The target is a ferritin family protein from Vallitalea.

Target sequence: MMNQANVQEILRFAITIEEEGVTFYNKYSELAKGDMKKLLLTLASDEKAHAEVFQQMLDELDTSVDDYLFQEEVDSYFRFYANHVAFNRRKEKLTSIIEVLKVAIETEKITTEFYRGLIPKTSDDKVLAILNRLVDEETKHQHVLEDYLKTVM

Starting binder sequence: QTYRELRREYERLSRRERRRVLRRLLREYKRLHREFKRLERAGADPKVQLKVVIEMVMVIGDIKMVAAVSGAAETVREFLRRLYAE

This is the structural model for those sequences.
Amino acid sequence: MMNQANVQEILRFAITIEEEGVTFYNKYSELAKGDMKKLLLTLASDEKAHAEVFQQMLDELDTSVDDYLFQEEVDSYFRFYANHVAFNRRKEKLTSIIEVLKVAIETEKITTEFYRGLIPKTSDDKVLAILNRLVDEETKHQHVLEDYLKTVM
Amino acid sequence: QTYRELRREYERLSRRERRRVLRRLLREYKRLHREFKRLERAGADPKVQLKVVIEMVMVIGDIKMVAAVSGAAETVREFLRRLYAE
């Protein structure tokens, strides 16, 4: 079960995931036009709002600030996540809208599973409400992207 | 339970009791780290991989608290150096 010592690390990890999403959607909005561009910018804005929710939760914790212990190890776990989710962490440039959509869909699926995996780890009603909302929102992102992909395939 | 309340519980422990807790947490971290590396090499199912990642991030949080209360950051760094050398 999460306690307030380990929840801070979970929140830091979640913020990193959401910020990579903001970077990804903003980057590839530059390749897109019209409705696709608008969709990607909306998703970037939603991911930023998620990061802000997690940052507020983190700021409300009365925690110590020793952030340097385990820094390399946490980055390694993030790289593991990014490599399997295809956030394109390796800086490989995607050049087609279809490739961008497929990567985005897979990213939304794994992010949803990360939040869903946290739900059984907490009994805090406020945290549960936030996690359930985020699962619903990431699932909606996945479906919107899947629907758009169908229109361009 | 608040972070402050949990910290106070650790502060009430004796120095020997805190070292015992830290040793237990470091052993758990070592076990999870080895499982993470095994899954990474095996290309395991993402859902299985995420379970291990979540547990590792949680254990890191617990170790950080105990190390801060105990002034044991260097002990943790030396443990990690040895583990990484394997």
């Amino acid at each position: 079960m999460m306690n307030q010592a380990n929840v801070q690390e979970i929140l830091r990890f979640a913020i990193t995931i959401e910020e990579e999403g903001v970077t990804f959607y903003n980057k590839y909005s530059e390749l897109a036009k019209g409705d696709m561009k608008k969709l990607l910018l909306t998703l970037a804005s939603d991911e930023k709002a998620h990061a802000e929710v997690f940052q507020q939760m983190l700021d409300e914790l009365d925690t110590s600030v020793d952030d340097y212990l385990f820094q390399e190890e946490v980055d390694s776990y993030f790289r593991f996540y990014a490599n399997h989710v295809a956030f394109n962490r390796r800086k490989e440039k995607l050049t087609s809208i279809i490739e961008v959509l497929k990567v985005a869909i897979e990213t939304e699926k794994i992010t949803t599973e990360f939040y869903r995996g946290l739900i059984p780890k907490t009994s805090d009603d406020k945290v549960l409400a936030i996690l359930n909302r985020l699962v619903d929102e990431e699932t909606k992102h996945q479906h919107v992207l899947e629907d758009y992909l169908k229109t361009v395939m | 339970q608040t972070y402050r309340e949990l910290r106070r519980e650790y502060e009430r422990l004796s120095r020997r009791e805190r070292r015992r807790v830290l040793r237990r947490l470091l052993r758990e971290y070592k076990r999870l780290h080895r499982e993470f590396k095994r899954l990474e090499r095996a290309g395991a199912d993402p859902k299985v991989q995420l379970k291990v990642v979540i547990e590792m991030v949680m254990v890191i949080g617990d170790i950080k608290m105990v190390a801060a209360v105990s002034g044991a950051a260097e002990t943790v760094r030396e443990f990690l150096r040895r583990l990484y050398a394997e």

All structures and binding outcomes described here are computational predictions, and none has been measured.

Q49A/L80M within the binding region of the binder is predicted to disfavor binding relative to the starting design, the first incumbent. In the binder's third helix, Ala49 still touches target Phe80, as Gln49 does. In the fourth, Met80 keeps the leucine's contact with target Phe70 and adds Glu73. Binder Val53 loses target Phe80, but the cost cannot be assigned to either substitution.

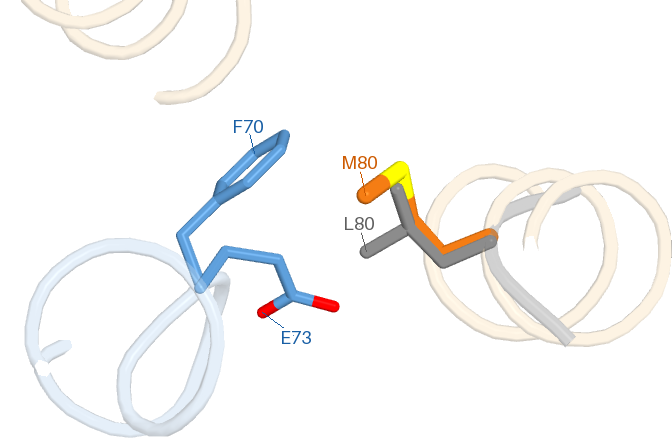
L80M beside target Phe70 and Glu73, with the old side chain in gray, the new one in orange and target residues in blue. These views use one predicted model apiece and draw its polar contacts as dashes; the text follows the consensus of the predictions, so the two can differ.

F36V/G61Q is predicted to weaken the interaction greatly, and the variant cannot be placed on the target with confidence. In the incumbent, Phe36 of the second helix rests on target Phe80, while Gly61 of the third grazes target Ala5, Asn6 and Glu9. Valine may be too short to replace the ring, or glutamine may crowd a close approach that glycine allows.

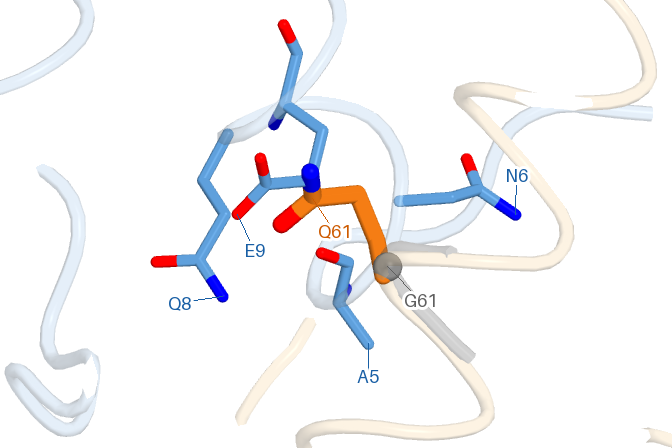
G61Q laid onto the earlier design's pose, near target Ala5, Asn6, Gln8 and Glu9.

With I54T/Y84H, the binder is predicted to be much tighter, and this variant becomes the incumbent. In the third helix, Ile54 packs against target Phe114 and Lys121, whereas the smaller Thr54 only brushes target Ile10, Phe114 and Leu118. In the fourth, Tyr84 hardly reaches target Glu73, but His84 packs against it and forms a hydrogen bond. The new bond and relief of crowding are both plausible contributors.

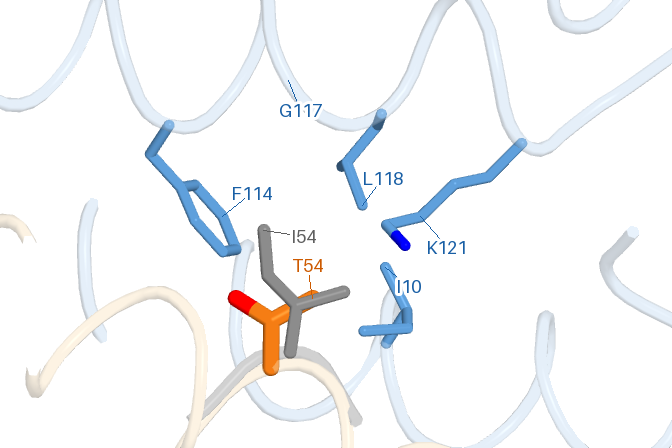
I54T among target Ile10, Phe114, Gly117, Leu118 and Lys121.

R18Q/M56A strongly disfavors binding in the prediction. Binder position 18, in the second helix, has no persistent target contact as either residue. Ala56 in the third helix still touches target Tyr77, but offers the ring much less nonpolar surface than methionine. That loss is the more direct explanation, although it is not tested alone.

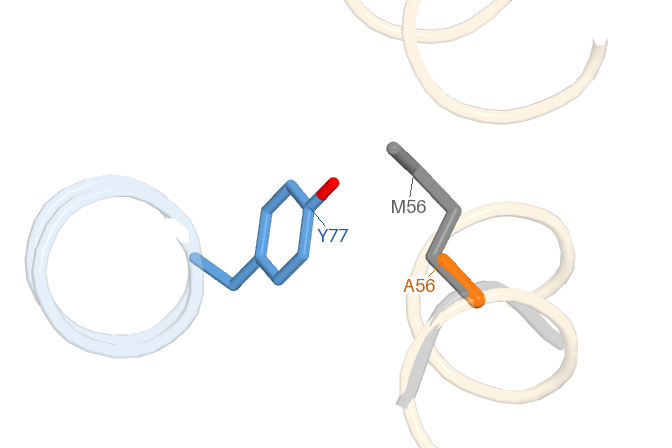
M56A beside target Tyr77.

Y3P/L6V greatly weakens the modelled interaction. Both positions lie in the binder's first helix. Tyr3 covers target Gln4, Ala5 and Thr63, of which Pro3 retains only Gln4, while Val6 keeps the leucine's contact with target Asn3. Losing the aromatic ring probably matters, and both new residues may also suit the helix less well.

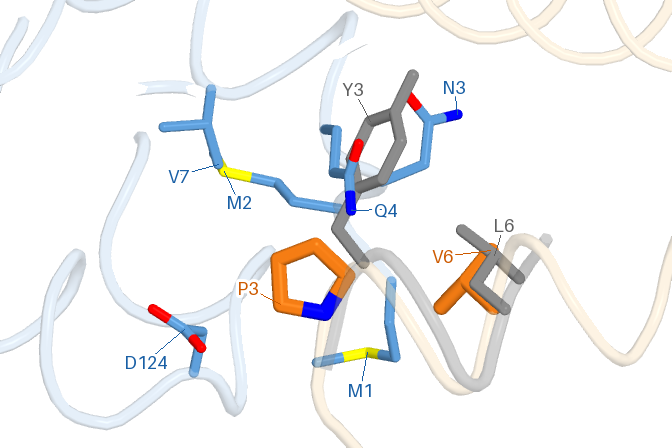
Y3P/L6V near target Met1, Met2, Asn3 and Gln4, with the old binder laid onto the new pose.

Y3F/A73V leaves predicted affinity about level with the incumbent, which is retained. Binder Phe3 keeps target Gln4 and Ala5, trades Thr63 for Gln8, Leu61 and Val65, and makes a backbone hydrogen bond to Gln4. In the fourth helix, Val73 touches target Leu69 just as alanine does. The wider spread of contacts brings no evident net gain.

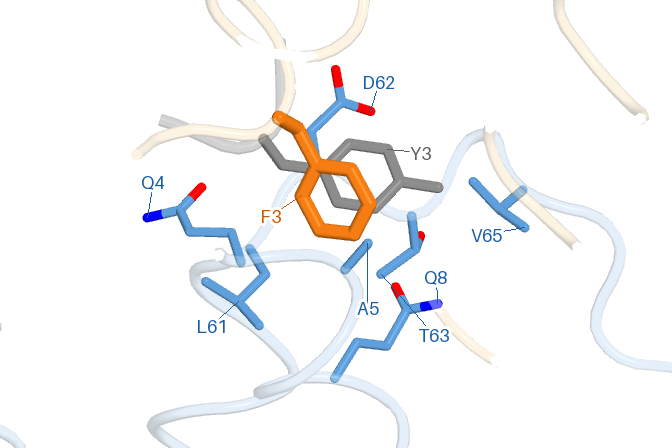
Y3F among target Gln4, Ala5, Gln8, Leu61 and Val65.

D62Y/L80I is expected to disfavor binding strongly. Asp62, in the binder's third helix, hydrogen-bonds to target Asn3 and Asn6. Tyr62 gives up both bonds and instead contacts target Met1, bonding to its backbone. Binder Ile80 holds target Phe70 but loses Glu73, so both sites shed existing contacts.

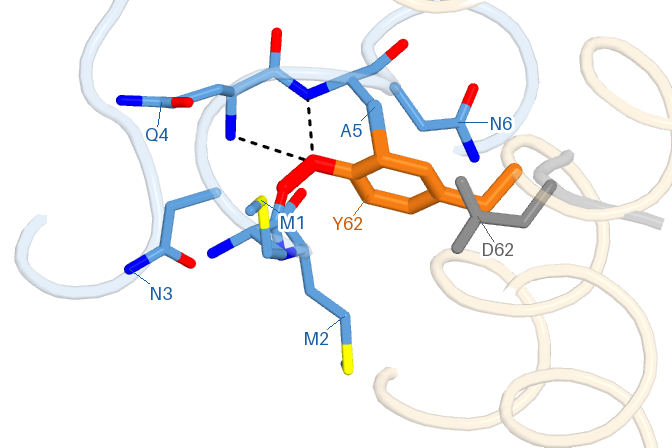
D62Y beside target Met1, Met2, Asn3 and Asn6.

D62Y alone also greatly weakens the predicted interaction. The tyrosine only skims target Met2 and Asn6, the binder shifts position, and its Tyr3 and Leu6 lose contacts near the target's N terminus. This substitution is therefore enough to cause a large loss. A compact carboxylate can accept hydrogen bonds from both asparagine amides, an arrangement the bulky phenol apparently cannot reproduce.

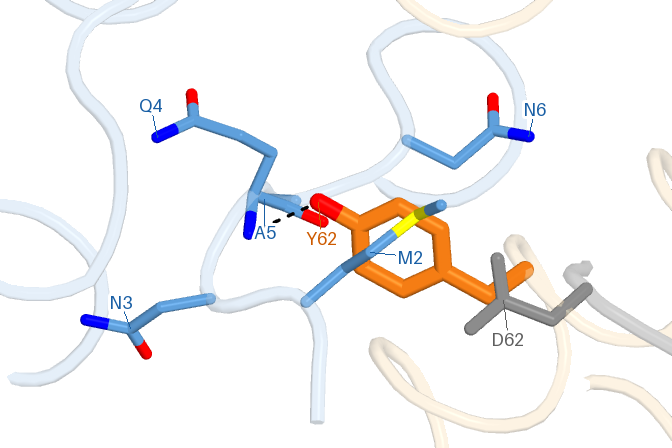
D62Y beside target Met2, Asn3 and Asn6.

With Y3F alone, the binder is computed to be on par with the incumbent, which stays. Phe3 keeps the tyrosine's contacts with target Gln4, Ala5 and Thr63 and adds Gln8, Asp62, Val65 and a backbone hydrogen bond to Gln4. Binder Lys64 and Met65 meanwhile lose target Phe70 and Ala5, respectively. The hydroxyl appears dispensable.

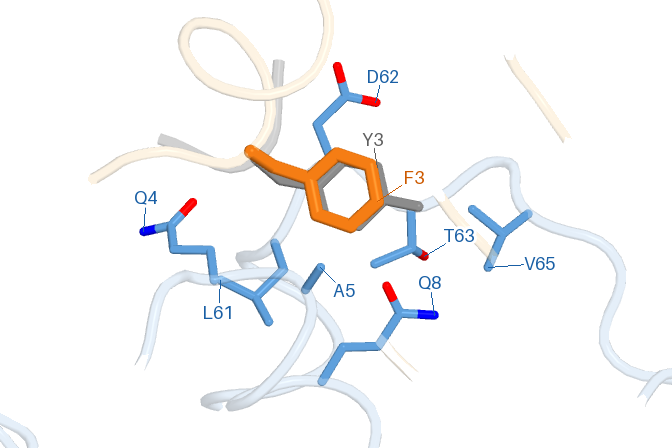
Y3F among target Gln4, Ala5, Gln8, Asp62, Thr63 and Val65.

V57A is predicted to favor binding and is carried forward into the incumbent. In the middle of the third helix, Val57 packs against target Glu9, Ile10 and Phe13, whereas Ala57 meets Phe13 and Phe78. Binder His33 also gains a hydrogen bond to target Tyr77. A small residue that favors helix formation may let this helix settle more comfortably against the target.

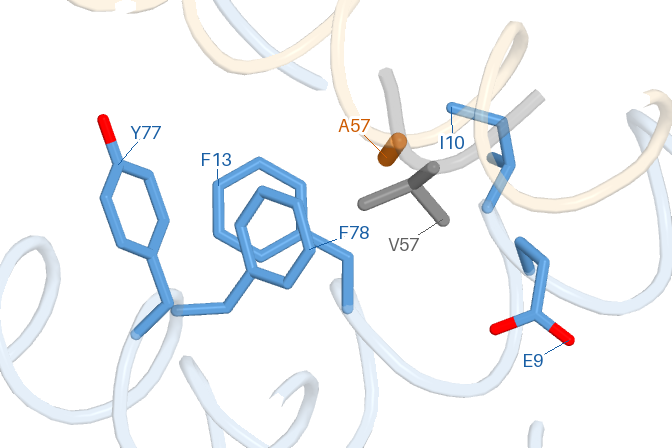
V57A among target Glu9, Ile10, Phe13, Tyr77 and Phe78.

Y3F/Y29F strengthens the modelled interaction, and both substitutions join the incumbent. Binder Phe3 gains target Gln8, Leu61 and Asp62 and gives up Val65. In the second helix, Phe29 packs against target Tyr77, which Tyr29 only grazes. Nearby, binder His33 moves its hydrogen bond from target Tyr77 to Tyr81 and gains Phe80. The earlier neutrality of Y3F points toward Y29F, but the background has changed and neither is isolated here.

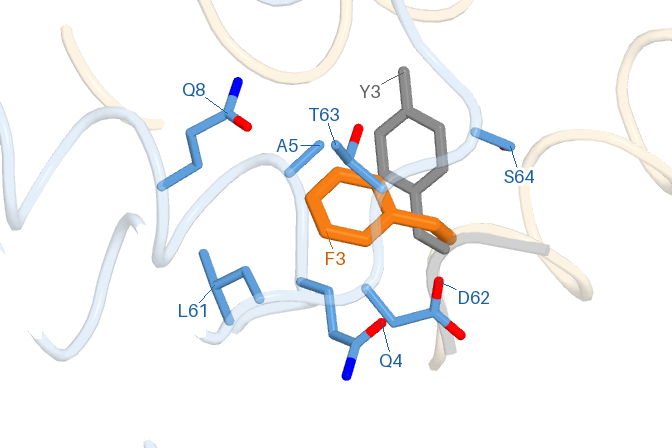
Y3F among target Gln4, Ala5, Gln8, Leu61, Asp62 and Thr63.

With H33F/P46D, the binder is expected to be looser than the incumbent. His33 lies against target Tyr77, Phe80 and Tyr81 and hydrogen-bonds to the last. Phe33, which has no polar group on its ring, retains only Tyr77. In the third helix, Asp46 keeps the proline's contact with target Ile110 but exchanges Val85 for a salt bridge to Arg89. The new charge pair evidently does not offset the combined losses.

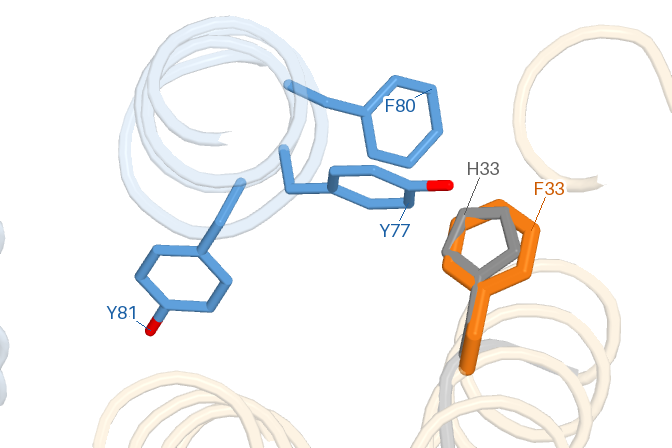
H33F beside target Tyr77, Phe80 and Tyr81.

L80M on its own disfavors binding in the model. Binder Leu80 now contacts target Phe70, Glu73 and Tyr77, with a backbone hydrogen bond to Tyr77. Met80 loses that bond and Phe70, and binder His33 disengages from target Phe80 and Tyr81. Branched leucine seems to fit this site better than the more flexible methionine.

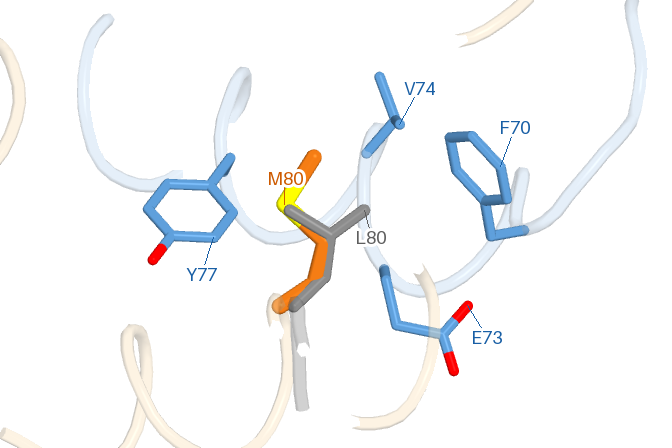
L80M beside target Phe70, Glu73, Val74 and Tyr77.

A57I weakens the predicted interaction. Binder Ile57 keeps the alanine's present contacts with target Glu9, Ile10 and Phe78 and adds Phe13, but binder His33 and Lys37 both lose target Phe80. Since alanine also outperforms valine, a larger, beta-branched side chain here probably props the binder away from contacts elsewhere.

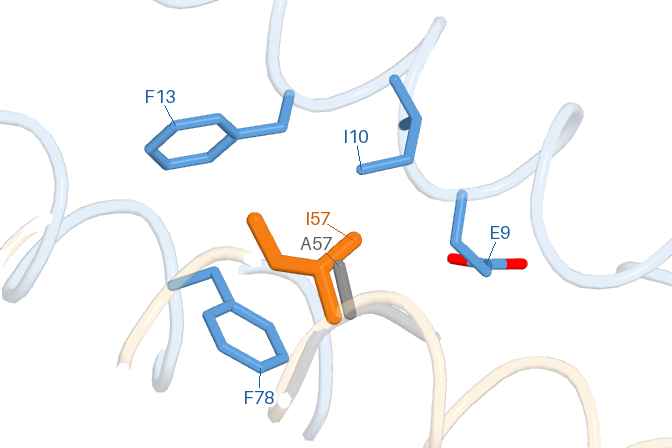
A57I among target Glu9, Ile10, Phe13 and Phe78.

F29E/F36L gives a binder computed to be looser than the incumbent. Glu29 scarcely reaches target Tyr77, on which Phe29 packs. Binder Phe36 spans target Phe80, Tyr81, His84 and Val85, while Leu36 touches only Tyr81, and binder His33 also loses packing against the target's rings. Reduced aromatic coverage is a likely cause, and a charge beside this patch may add to it.

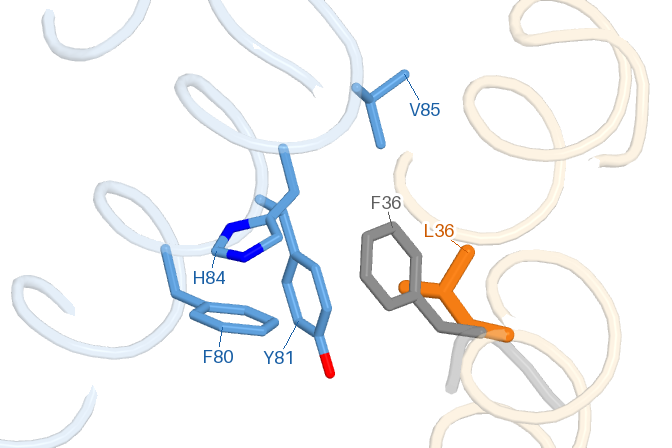
F36L beside target Phe80, Tyr81, His84 and Val85.

L80I/L83M, in the fourth helix, is predicted to disfavor binding. Ile80 keeps target Phe70 and Glu73 but loses both the packing and the backbone hydrogen bond to Tyr77. Met83 only brushes that same tyrosine, against which Leu83 packs. Both substitutions thus withdraw from one target ring, and their effects cannot be separated.

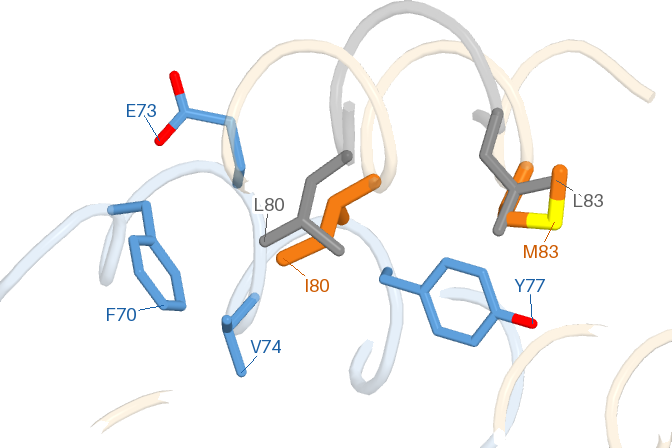
L80I/L83M near target Phe70, Glu73, Val74 and Tyr77.

F29L/E55G leaves the modelled interaction essentially unchanged, and the incumbent stays. Binder Leu29 no longer holds target Tyr77, and Gly55 in the third helix drops the glutamate's marginal contact with target Lys121. Neither contact seems essential. The contacts therefore do not fully explain the earlier gain with Y3F/Y29F, which may owe something to removing a polar group at position 29.

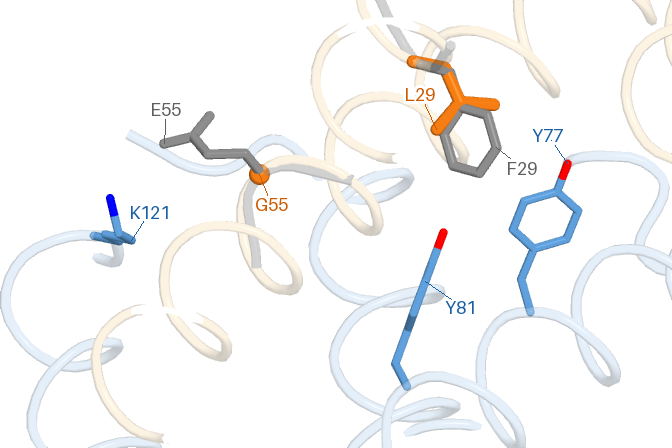
F29L/E55G with target Tyr77, Tyr81 and Lys121.

With F36I, the binder is expected to be looser than the incumbent. Like leucine at this position, Ile36 retains target Tyr81 but loses Phe80, His84 and Val85. Binder His33 also gives up target Phe80 and Tyr81, bonding to Tyr77 instead. This single substitution suggests that the site needs the broad, flat ring of phenylalanine and that hydrophobicity alone is insufficient.

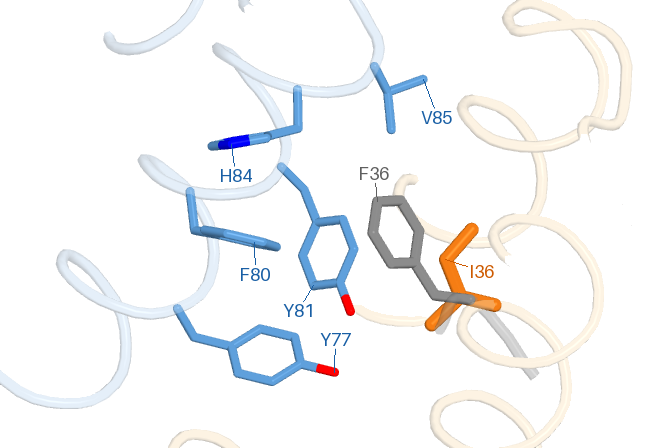
F36I beside target Tyr77, Phe80, Tyr81, His84 and Val85.

The best design overall carries Y3F/Y29F/I54T/V57A/Y84H. It is predicted to bind much more tightly than the starting design, and its interface is modelled with confidence.

Final binder sequence: QTFRELRREYERLSRRERRRVLRRLLREFKRLHREFKRLERAGADPKVQLKVVTEMAMVIGDIKMVAAVSGAAETVREFLRRLHAE

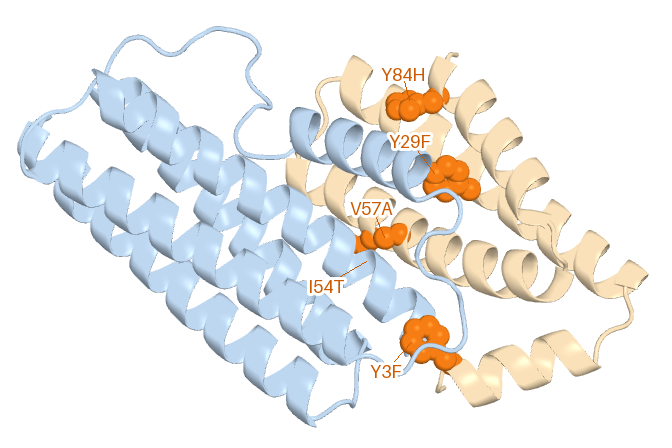
The final complex, with the target in pale blue, the binder in pale orange and side chains that differ from the start as orange spheres.

Against this target, the predictions favor a binder that closely covers the aromatic stretch of Phe70, Tyr77, Phe80 and Tyr81. Binder Phe36 and Leu80 have the clearest support, since each fares better than a single replacement of similar hydrophobicity. His33, Met56, Leu83 and His84 of the binder also line this surface, though their evidence comes from paired substitutions. Binder position 29 appears to accept phenylalanine or leucine.

Along the binder's third helix, the predictions favor small side chains. Ala57 suits the surface formed by target Glu9, Ile10 and Phe78, and, less certainly, Thr54 and Gly61 suit their own sites. Near the target's N terminus, they favor binder Asp62 for its hydrogen bonds to Asn3 and Asn6, together with an aromatic ring at binder position 3, either tyrosine or phenylalanine.

The binder changes to avoid, according to the predictions, are tyrosine at 62, beta-branched bulk at 57, an aliphatic residue at 36 and methionine or probably isoleucine at 80. An added contact or salt bridge offers no assurance of a predicted gain when packing is lost elsewhere.